# Nanobody variants against a ribonuclease P protein

The target was the protein component of ribonuclease P from Bacteroidota.

Target sequence: MTSRATFKRKEKLKSRKTIQKLFNEGKSFSNFPIKAIYLPVEKQDFALKAGFAVSSKNFKKAVERNRVKRLMRESYRVQKNYLSEQLISTGQQLVVFFIYTSKELPDYHQVFQQMQIVLERIGKAIAAK

Starting nanobody, numbered sequentially rather than by an antibody scheme: QVKLEESGGGSVQAGGSLRLSCAASGHTSSSISMGWFRQVPGKEREGVARIIDLIEFKWYADSVRDRFTISQDNAKNTVYLQMNSLKLEDTAIYYCTLLVIVSNGDVPLKRVWGQGTQVTVSS

Predicted structure:
């Protein structure tokens, strides 16, 4: 039985203390239309936890914000396992927040390509220590 | 260049209230978070309250949680700290702070500090 890519409750970044630490101590970079803030953490119940943000200033309609969030989560969901497996193999744990920074509704293909680049860059940064 | 201007500090009796304001001006487009720290002379600066509007997140230090309220103007360049039921131990210099994402590179978030405003609580 092959596993399929999922994004379950334990993979979601929801801890208020951890979010606070991420936005104090995290490292960041931009890969338009995605900014990422990430932080290696000490022991947590899953190797990789993620959160997603879309500004209400950029998208006034909730339908649009939910669409953008869904596209980001989907692109992450299907690509995250490479990074998760790397973290497990090295005994590391990571939290990350992805921020959509364009004012235009995304093309899924663009989001997918840029999420891939973002995840690869995080993996390289963590491997280099 | 970003500039932070605090106002609203002063002296107040214990049990009283003050409202601090902090206006950010200049190049604020990469701002991710605004907040307040405080420092008692001779001690380390400590976090008081924080808002990350992008994710609808507010945080308060345990010592102030039910007494202080942080809010942000719709214009997004001004943050407020409503301080109620003030205690002697709230006497400190209060600093506004702003976090920005630095474009390019894999670098820490950059923190910008205000000049500070004195809050003095007396019995």

All structures and binding effects described here were computed, not measured.

## Ile55Val, Leu99Tyr and Ile101Gln

In the starting binder, Ile55 of CDR2 rested on target Phe23 and Phe97. In CDR3, Leu99 grazed target Phe23 and Asn24, and Ile101 lay against target Lys35 and Ile37. Applied together, the mutations were predicted to be detrimental to binding, so the starting design remained the parent.

Gln101 hydrogen-bonded to target Ser30 and Lys35 but left Ile37, while binder Val55 no longer reached target Phe23. The new polar contacts probably did not repay the lost hydrophobic ones.

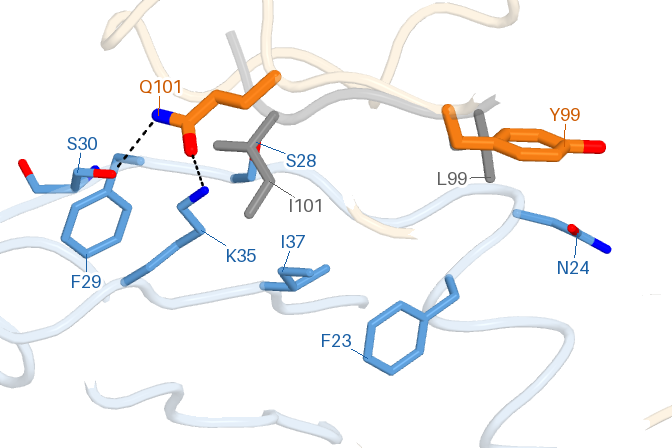
Ile101Gln and Leu99Tyr near target Phe23, Asn24, Ser30, Lys35 and Ile37, with old side chains gray, new ones orange and target residues blue. Here and below, any dashes link polar atoms that lie close in one sampled model; only those that persist from model to model count as bonds in the text.

## Ser33Gln

Binder Ser33, in CDR1, had no consistent contact with the target. With Ser33Gln, the modelled complex was looser than the parent's, and the mutation was dropped.

Gln33 hydrogen-bonded to target Asn24, but binder Arg50 lost its bonds to the backbone of target Gln20 and Phe23. The two long side chains may have competed for the end of this helix.

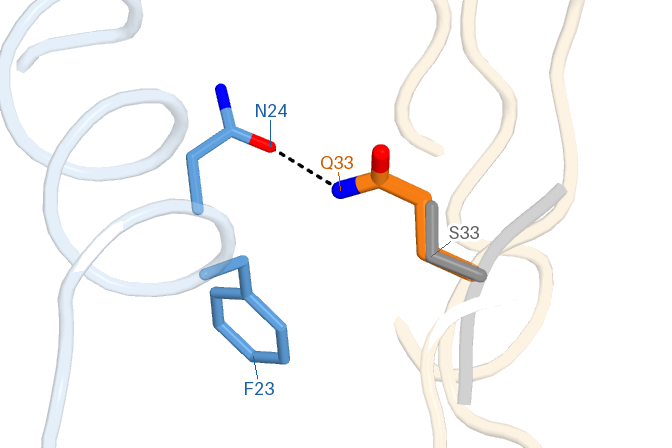
Ser33Gln beside target Phe23 and Asn24.

## Phe57Trp

Binder Phe57, in CDR2, leaned on target Arg16 and Ile19. The predicted effect of Phe57Trp on binding was unfavorable, and phenylalanine stayed.

Trp57 traded target Ile19 for Gln20, and binder Arg50 again lost its bonds to the target backbone. The larger ring may have shifted how CDR2 sat on the helix.

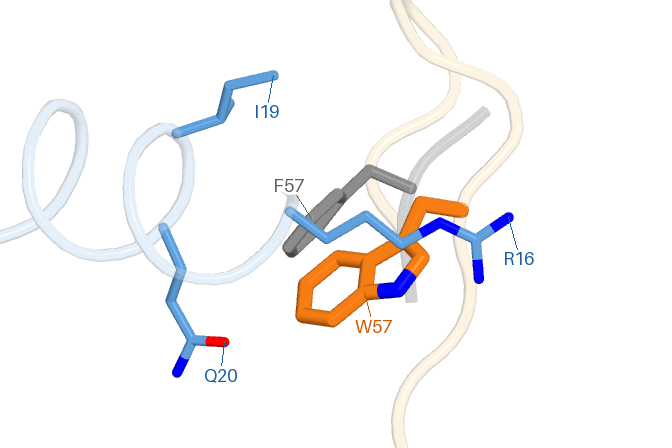
Phe57Trp with target Arg16, Ile19 and Gln20.

## Gly105Glu

Binder Gly105, in CDR3, only skimmed target Ser28, Phe29 and Arg121. Gly105Glu rendered the nanobody a more potent binder in the prediction, and this variant became the parent.

Glu105 itself remained peripheral, but binder Ile101 gained contact with target Phe29 and a backbone hydrogen bond to Lys35, and binder Ser103 paired backbones with target Ser30. Replacing a flexible glycine may have settled the loop against the target strand.

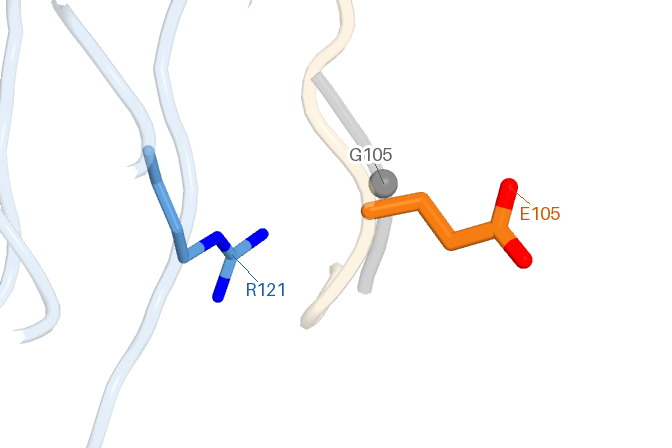
Gly105Glu near target Arg121.

## Ile52Thr and Leu99Asn

Binder Ile52, in CDR2, pressed on target Phe23, which binder Leu99 only brushed. With both mutations, predicted binding went down sharply, and neither was kept.

Thr52 still touched target Phe23, and binder Asn99 bonded to that residue's backbone while binder Arg50 lost its hold there. More polar surroundings probably suited the aromatic ring poorly.

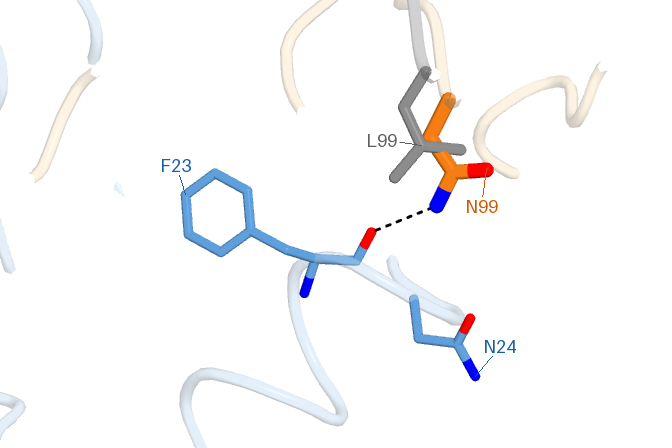
Leu99Asn with target Phe23 and Asn24.

## Ser33Gln with Glu105 in place

Binder Ser33 still lacked a steady partner on the target. Applied to this parent, Ser33Gln was predicted to be strongly detrimental to binding and was set aside.

Gln33 again bonded to target Asn24. Binder Arg50 let go of target Gln20, and a new bond to that residue from binder Trp59 apparently did not compensate.

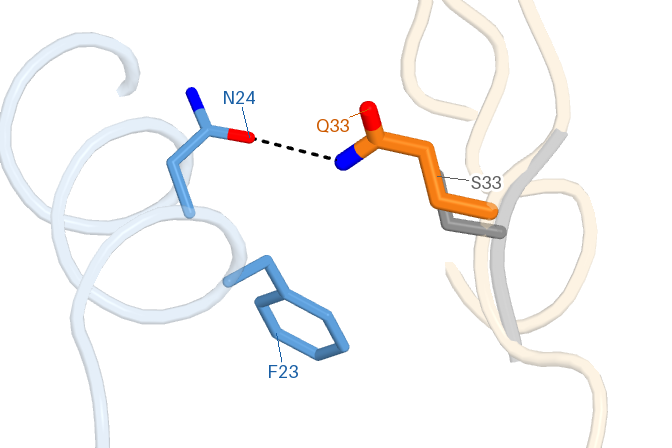
Ser33Gln near target Phe23 and Asn24.

## Ser30Pro and Ile32Trp

In the binder's CDR1, Ser30 lightly touched target Lys35, and Ile32 sat against target Phe23. The variant's complex was predicted to be far looser than the parent's, and it was discarded.

The variant could not be placed reliably on the target, so contacts offered no explanation. Tryptophan may have been too bulky, or proline may have distorted the loop.

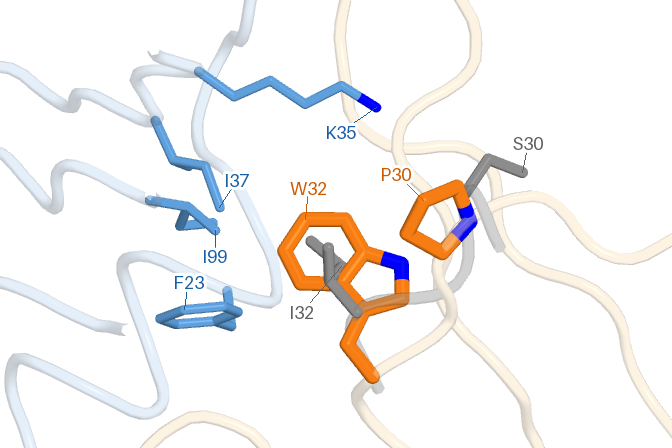
Ile32Trp and Ser30Pro with target Phe23, Lys35, Ile37 and Ile99.

## Asn104His and Glu105Tyr

The backbone of binder Asn104 hydrogen-bonded to target Arg121, while binder Glu105 made only glancing contacts. The pair's computed effect on binding was unfavorable, and the parent stood.

Tyr105 lay on target Phe29 and bonded to Arg121, but binder His104 lost the backbone bond. The contacts that binder Ile101 and Ser103 had gained with Gly105Glu also vanished, suggesting that the loop's seating mattered more than added aromatic contact.

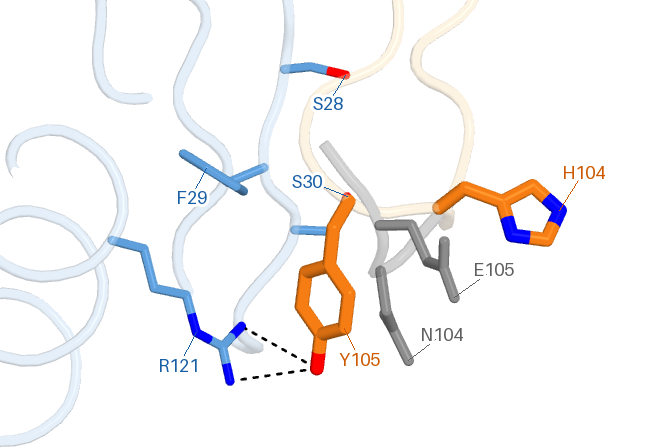
Glu105Tyr and Asn104His with target Ser28, Phe29, Ser30 and Arg121.

## Ile52Met and Leu109Ser

Binder Ile52 and Leu109 both touched target Phe23. Leu109, in CDR3, also covered target Gly26, Ser28 and Ile37 and paired backbones with that glycine. The mutations rendered the binder far less potent in the prediction and were rejected.

No dependable binding arrangement emerged. Serine could hardly have replaced leucine's hydrophobic bulk, a plausible cause, although the methionine's share was not isolated.

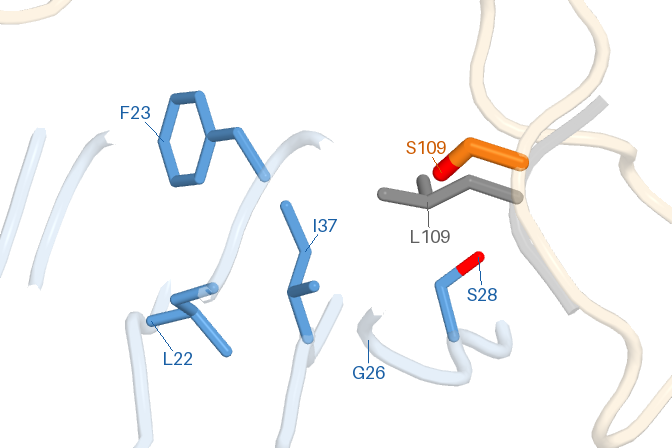
Leu109Ser with target Leu22, Phe23, Gly26, Ser28 and Ile37.

## Arg50Ser, Asn104Ala and Val107Ile

Binder Arg50, in CDR2, hydrogen-bonded to target Gln20, Phe23 and Asn24. In CDR3, the backbones of Asn104 and Val107 bonded to target Arg121 and Ser28, respectively. Predicted binding fell steeply with these mutations, leaving the parent unchanged.

Ile107 kept its backbone pairing, but binder Ser50 reached only target Gln20, and binder Ala104 lost target Arg121. Binder Ile101 also shed strand contacts. Losses at both helix and strand probably contributed.

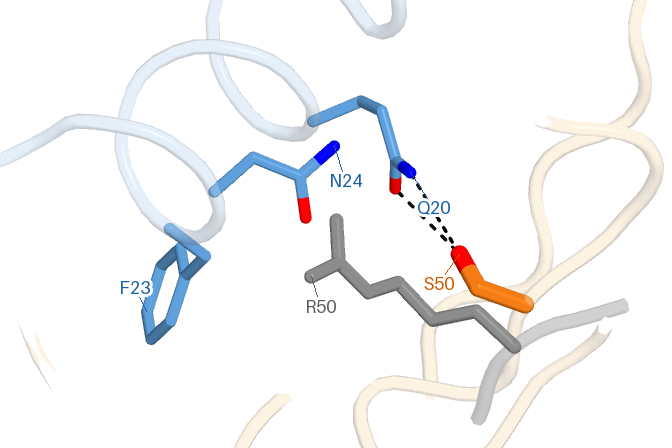
Arg50Ser with target Gln20, Phe23 and Asn24.

## Ile52Phe and Phe57Met

Binder Ile52 met target Phe23, and binder Phe57 spanned target Arg16 and Ile19. Applied together, these CDR2 mutations were predicted to be highly detrimental to binding and were not retained.

Phe52 spread onto target Gln20, which binder Arg50 released, while binder Met57 missed target Ile19. Both replacements were hydrophobic, so shape appeared to matter along this helix.

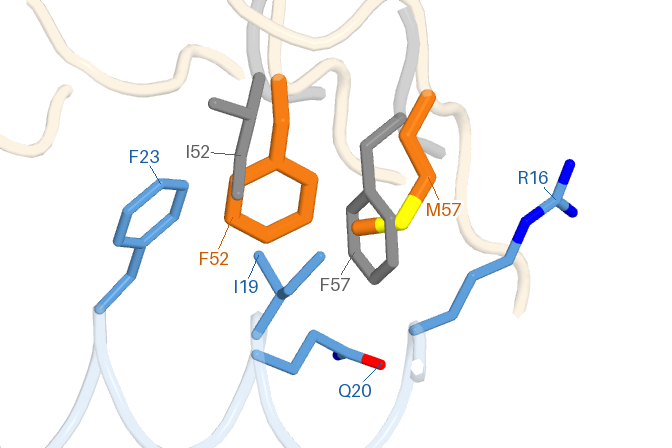
Phe57Met and Ile52Phe with target Arg16, Ile19, Gln20 and Phe23.

## Leu99Val and Asp106Pro

Binder Leu99 scarcely reached target Phe23. Asp106, also in CDR3, lay against target Lys27, Phe29 and Tyr38 and hydrogen-bonded to the tyrosine. The modelled complex was tighter than the parent's, and both mutations were carried forward.

Val99 stayed marginal, while Pro106 nestled against target Phe29, Tyr38 and Ala125. Its nonpolar ring may have suited that patch and stiffened the loop, though neither mutation was tested alone. Binder Arg111 gained a bond to target Asn24. Binder Arg50 lost its bonds to the target backbone, so these were apparently dispensable here.

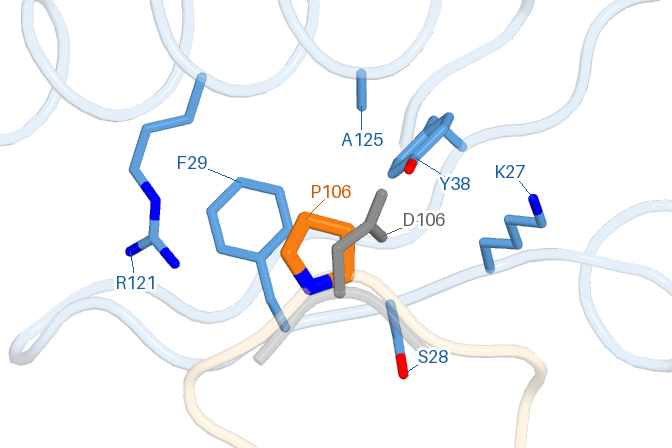
Asp106Pro with target Lys27, Phe29, Tyr38 and Ala125.

## Lys58Thr and Ser103Gly

Binder Lys58 in CDR2 and Ser103 in CDR3 bonded through their backbones to target Arg16 and Ser30, respectively. The predicted effect on binding was essentially null, and the parent was retained.

Both bonds survived, as neither needed a side chain. Gains and losses elsewhere apparently balanced.

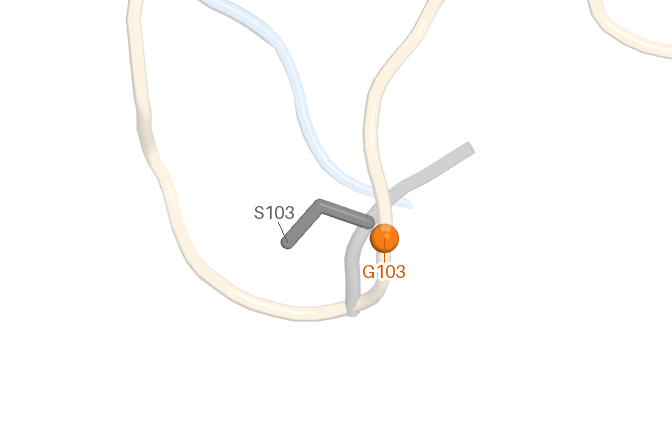
Ser103Gly, with no target residue near enough to be drawn.

## Lys58Thr

This variant changed only binder Lys58, whose backbone met target Arg16. Lys58Thr left the binder about as potent as before in the prediction and was not adopted.

Thr58 made the same bond and other contacts held, suggesting that lysine's length and charge added little.

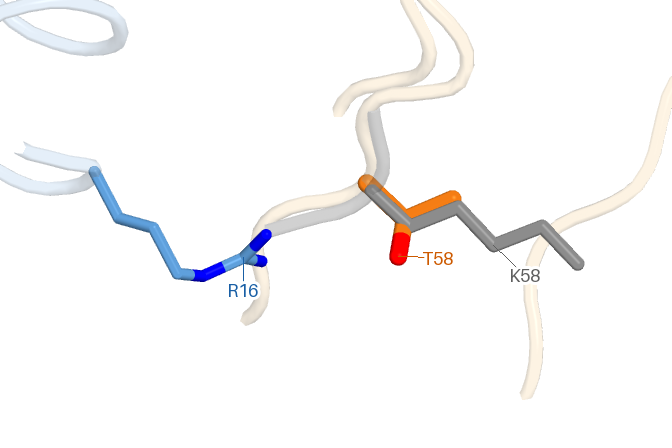
Lys58Thr beside target Arg16.

## Ser103Gly

Binder Ser103, paired with the backbone of target Ser30, was also mutated alone. Predicted binding roughly stayed put, and serine remained.

Gly103 kept the pairing and bonded further to target Ser30, while binder Ile101 lost its backbone bond to target Lys35. The earlier double variant therefore did not seem to conceal opposing effects of its mutations.

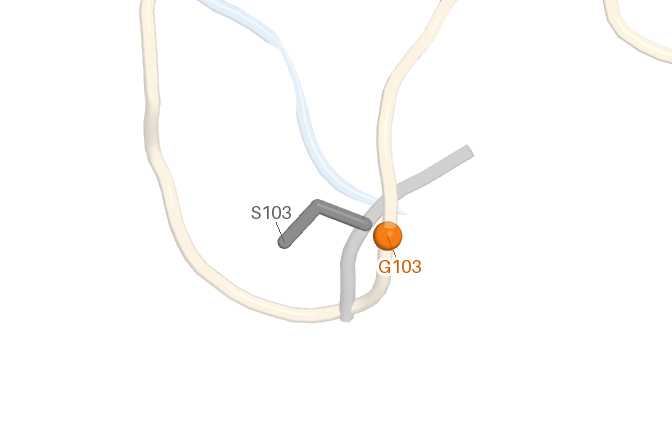
The binder's Ser103Gly site, with no target residue within drawing range.

## Pro106Thr and Arg111Glu

In the binder's CDR3, Pro106 rested on target Phe29, Tyr38 and Ala125, and Arg111 hydrogen-bonded to target Asn24. Replacing both was predicted to be severely detrimental to binding, and the variant was dropped.

Thr106 left the patch and merely grazed target Ser28, binder Glu111 lost the hydrogen bond, and binder Ile101 came off target Phe29. CDR3 probably lost its seating, but the proline's removal could not be separated from the charge reversal.

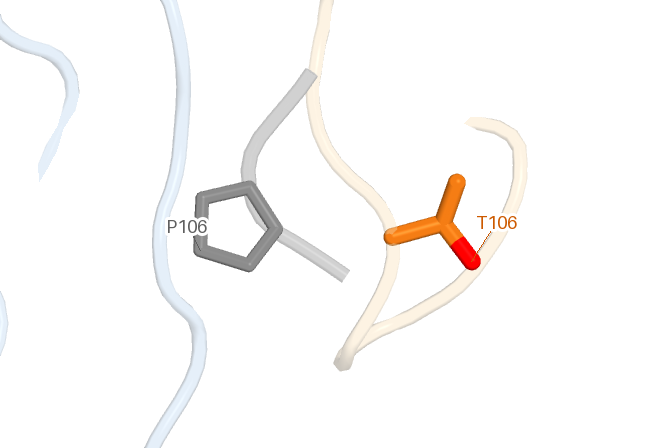
Pro106Thr, with the old binder overlaid on the new pose and no target residue close enough to draw.

## Asn104Ser and Val107Thr

Binder Asn104 and Val107 used their backbones to hold target Arg121 and Ser28, respectively. The variant's complex was predicted to be about as tight as the parent's, which stayed in place.

Ser104 and Thr107 preserved those bonds. Serine is small and polar, and threonine is branched like valine, so the loop probably kept its shape.

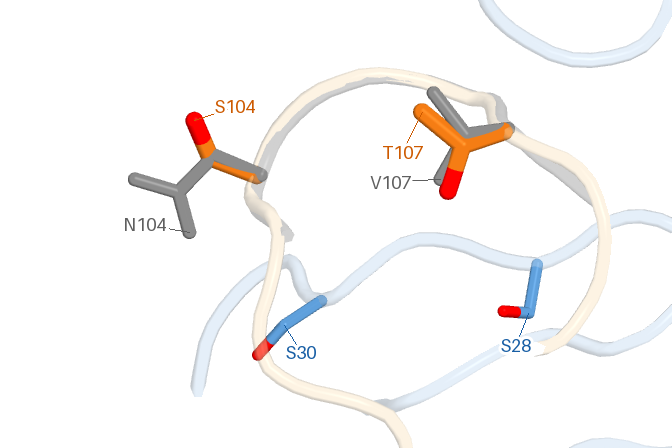
Asn104Ser and Val107Thr with target Ser28 and Ser30.

## Ser30Asn, Ile32Val and Ser33Gln

In the parent's CDR1, Ser30 brushed target Lys35, Ile32 lay on target Phe23 and Ile37, and Ser33 just reached target Phe23. Together, the mutations had a favorable predicted effect on binding and were kept.

Binder Asn30 hydrogen-bonded to target Lys35, Val32 preserved the hydrophobic contacts, and Gln33 bonded to target Asn24 and the Phe23 backbone. Target Gln20 exchanged its bond with binder Arg50 for one with binder Trp59.

Alone, Ser33Gln had twice weakened predicted binding. Here Arg50 had already released the target backbone, and the smaller Val32 may have made room for glutamine to take over. No variant isolated the cause.

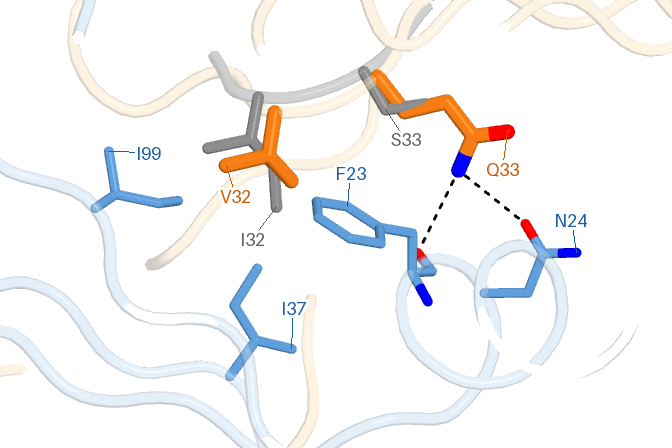
Ile32Val and Ser33Gln with target Phe23, Asn24, Ile37 and Ile99.

## The final design and what the target favored

The best design combined Ser30Asn, Ile32Val, Ser33Gln, Leu99Val, Gly105Glu and Asp106Pro. It was predicted to bind far better than the starting nanobody, with a confidently modelled interface.

Final sequence: QVKLEESGGGSVQAGGSLRLSCAASGHTSNSVQMGWFRQVPGKEREGVARIIDLIEFKWYADSVRDRFTISQDNAKNTVYLQMNSLKLEDTAIYYCTLVVIVSNEPVPLKRVWGQGTQVTVSS

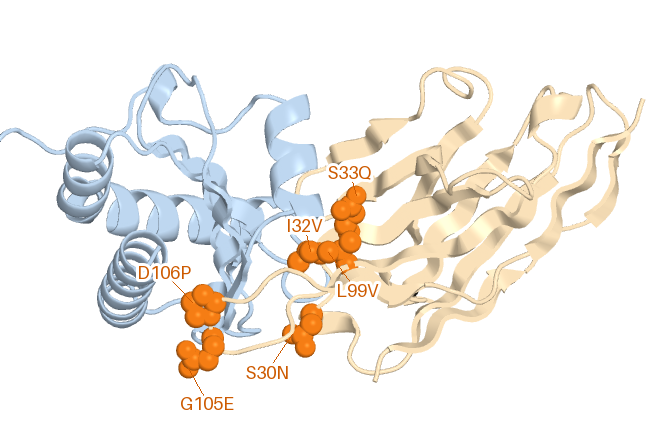
The final complex, with the target pale blue, the binder pale orange and side chains changed from the start as orange spheres.

The predictions favored aliphatic side chains around target Phe23 and Ile37, supplied by binder Val32, Ile52, Ile101 and Leu109. Binder Leu54 and Ile55 extended this cover to target Ile99 and Phe97, and binder Phe57 fitted target Arg16 and Ile19. Variants with polar residues at binder positions 52, 101 or 109, or larger aromatics at 32, 52 or 57, fared worse, though most carried other mutations too.

They also favored a CDR3 whose backbone paired with target Gly26, Ser28 and Ser30 through binder positions 109, 107 and 103, with glutamate at 105 and proline at 106. Modest changes at binder positions 58, 103, 104 and 107 were tolerated when the surrounding contacts largely held.

At the polar rim, the favored arrangement put binder Asn30 on target Lys35, Trp59 on target Gln20, and Gln33 and Arg111 on target Asn24. Gln33 succeeded only in combination. Binder Arg50 ended outside the main contacts, but no variant supported removing it. Overall, the predictions disfavored new hydrogen bonds that came at the expense of hydrophobic fit or the seating of CDR3.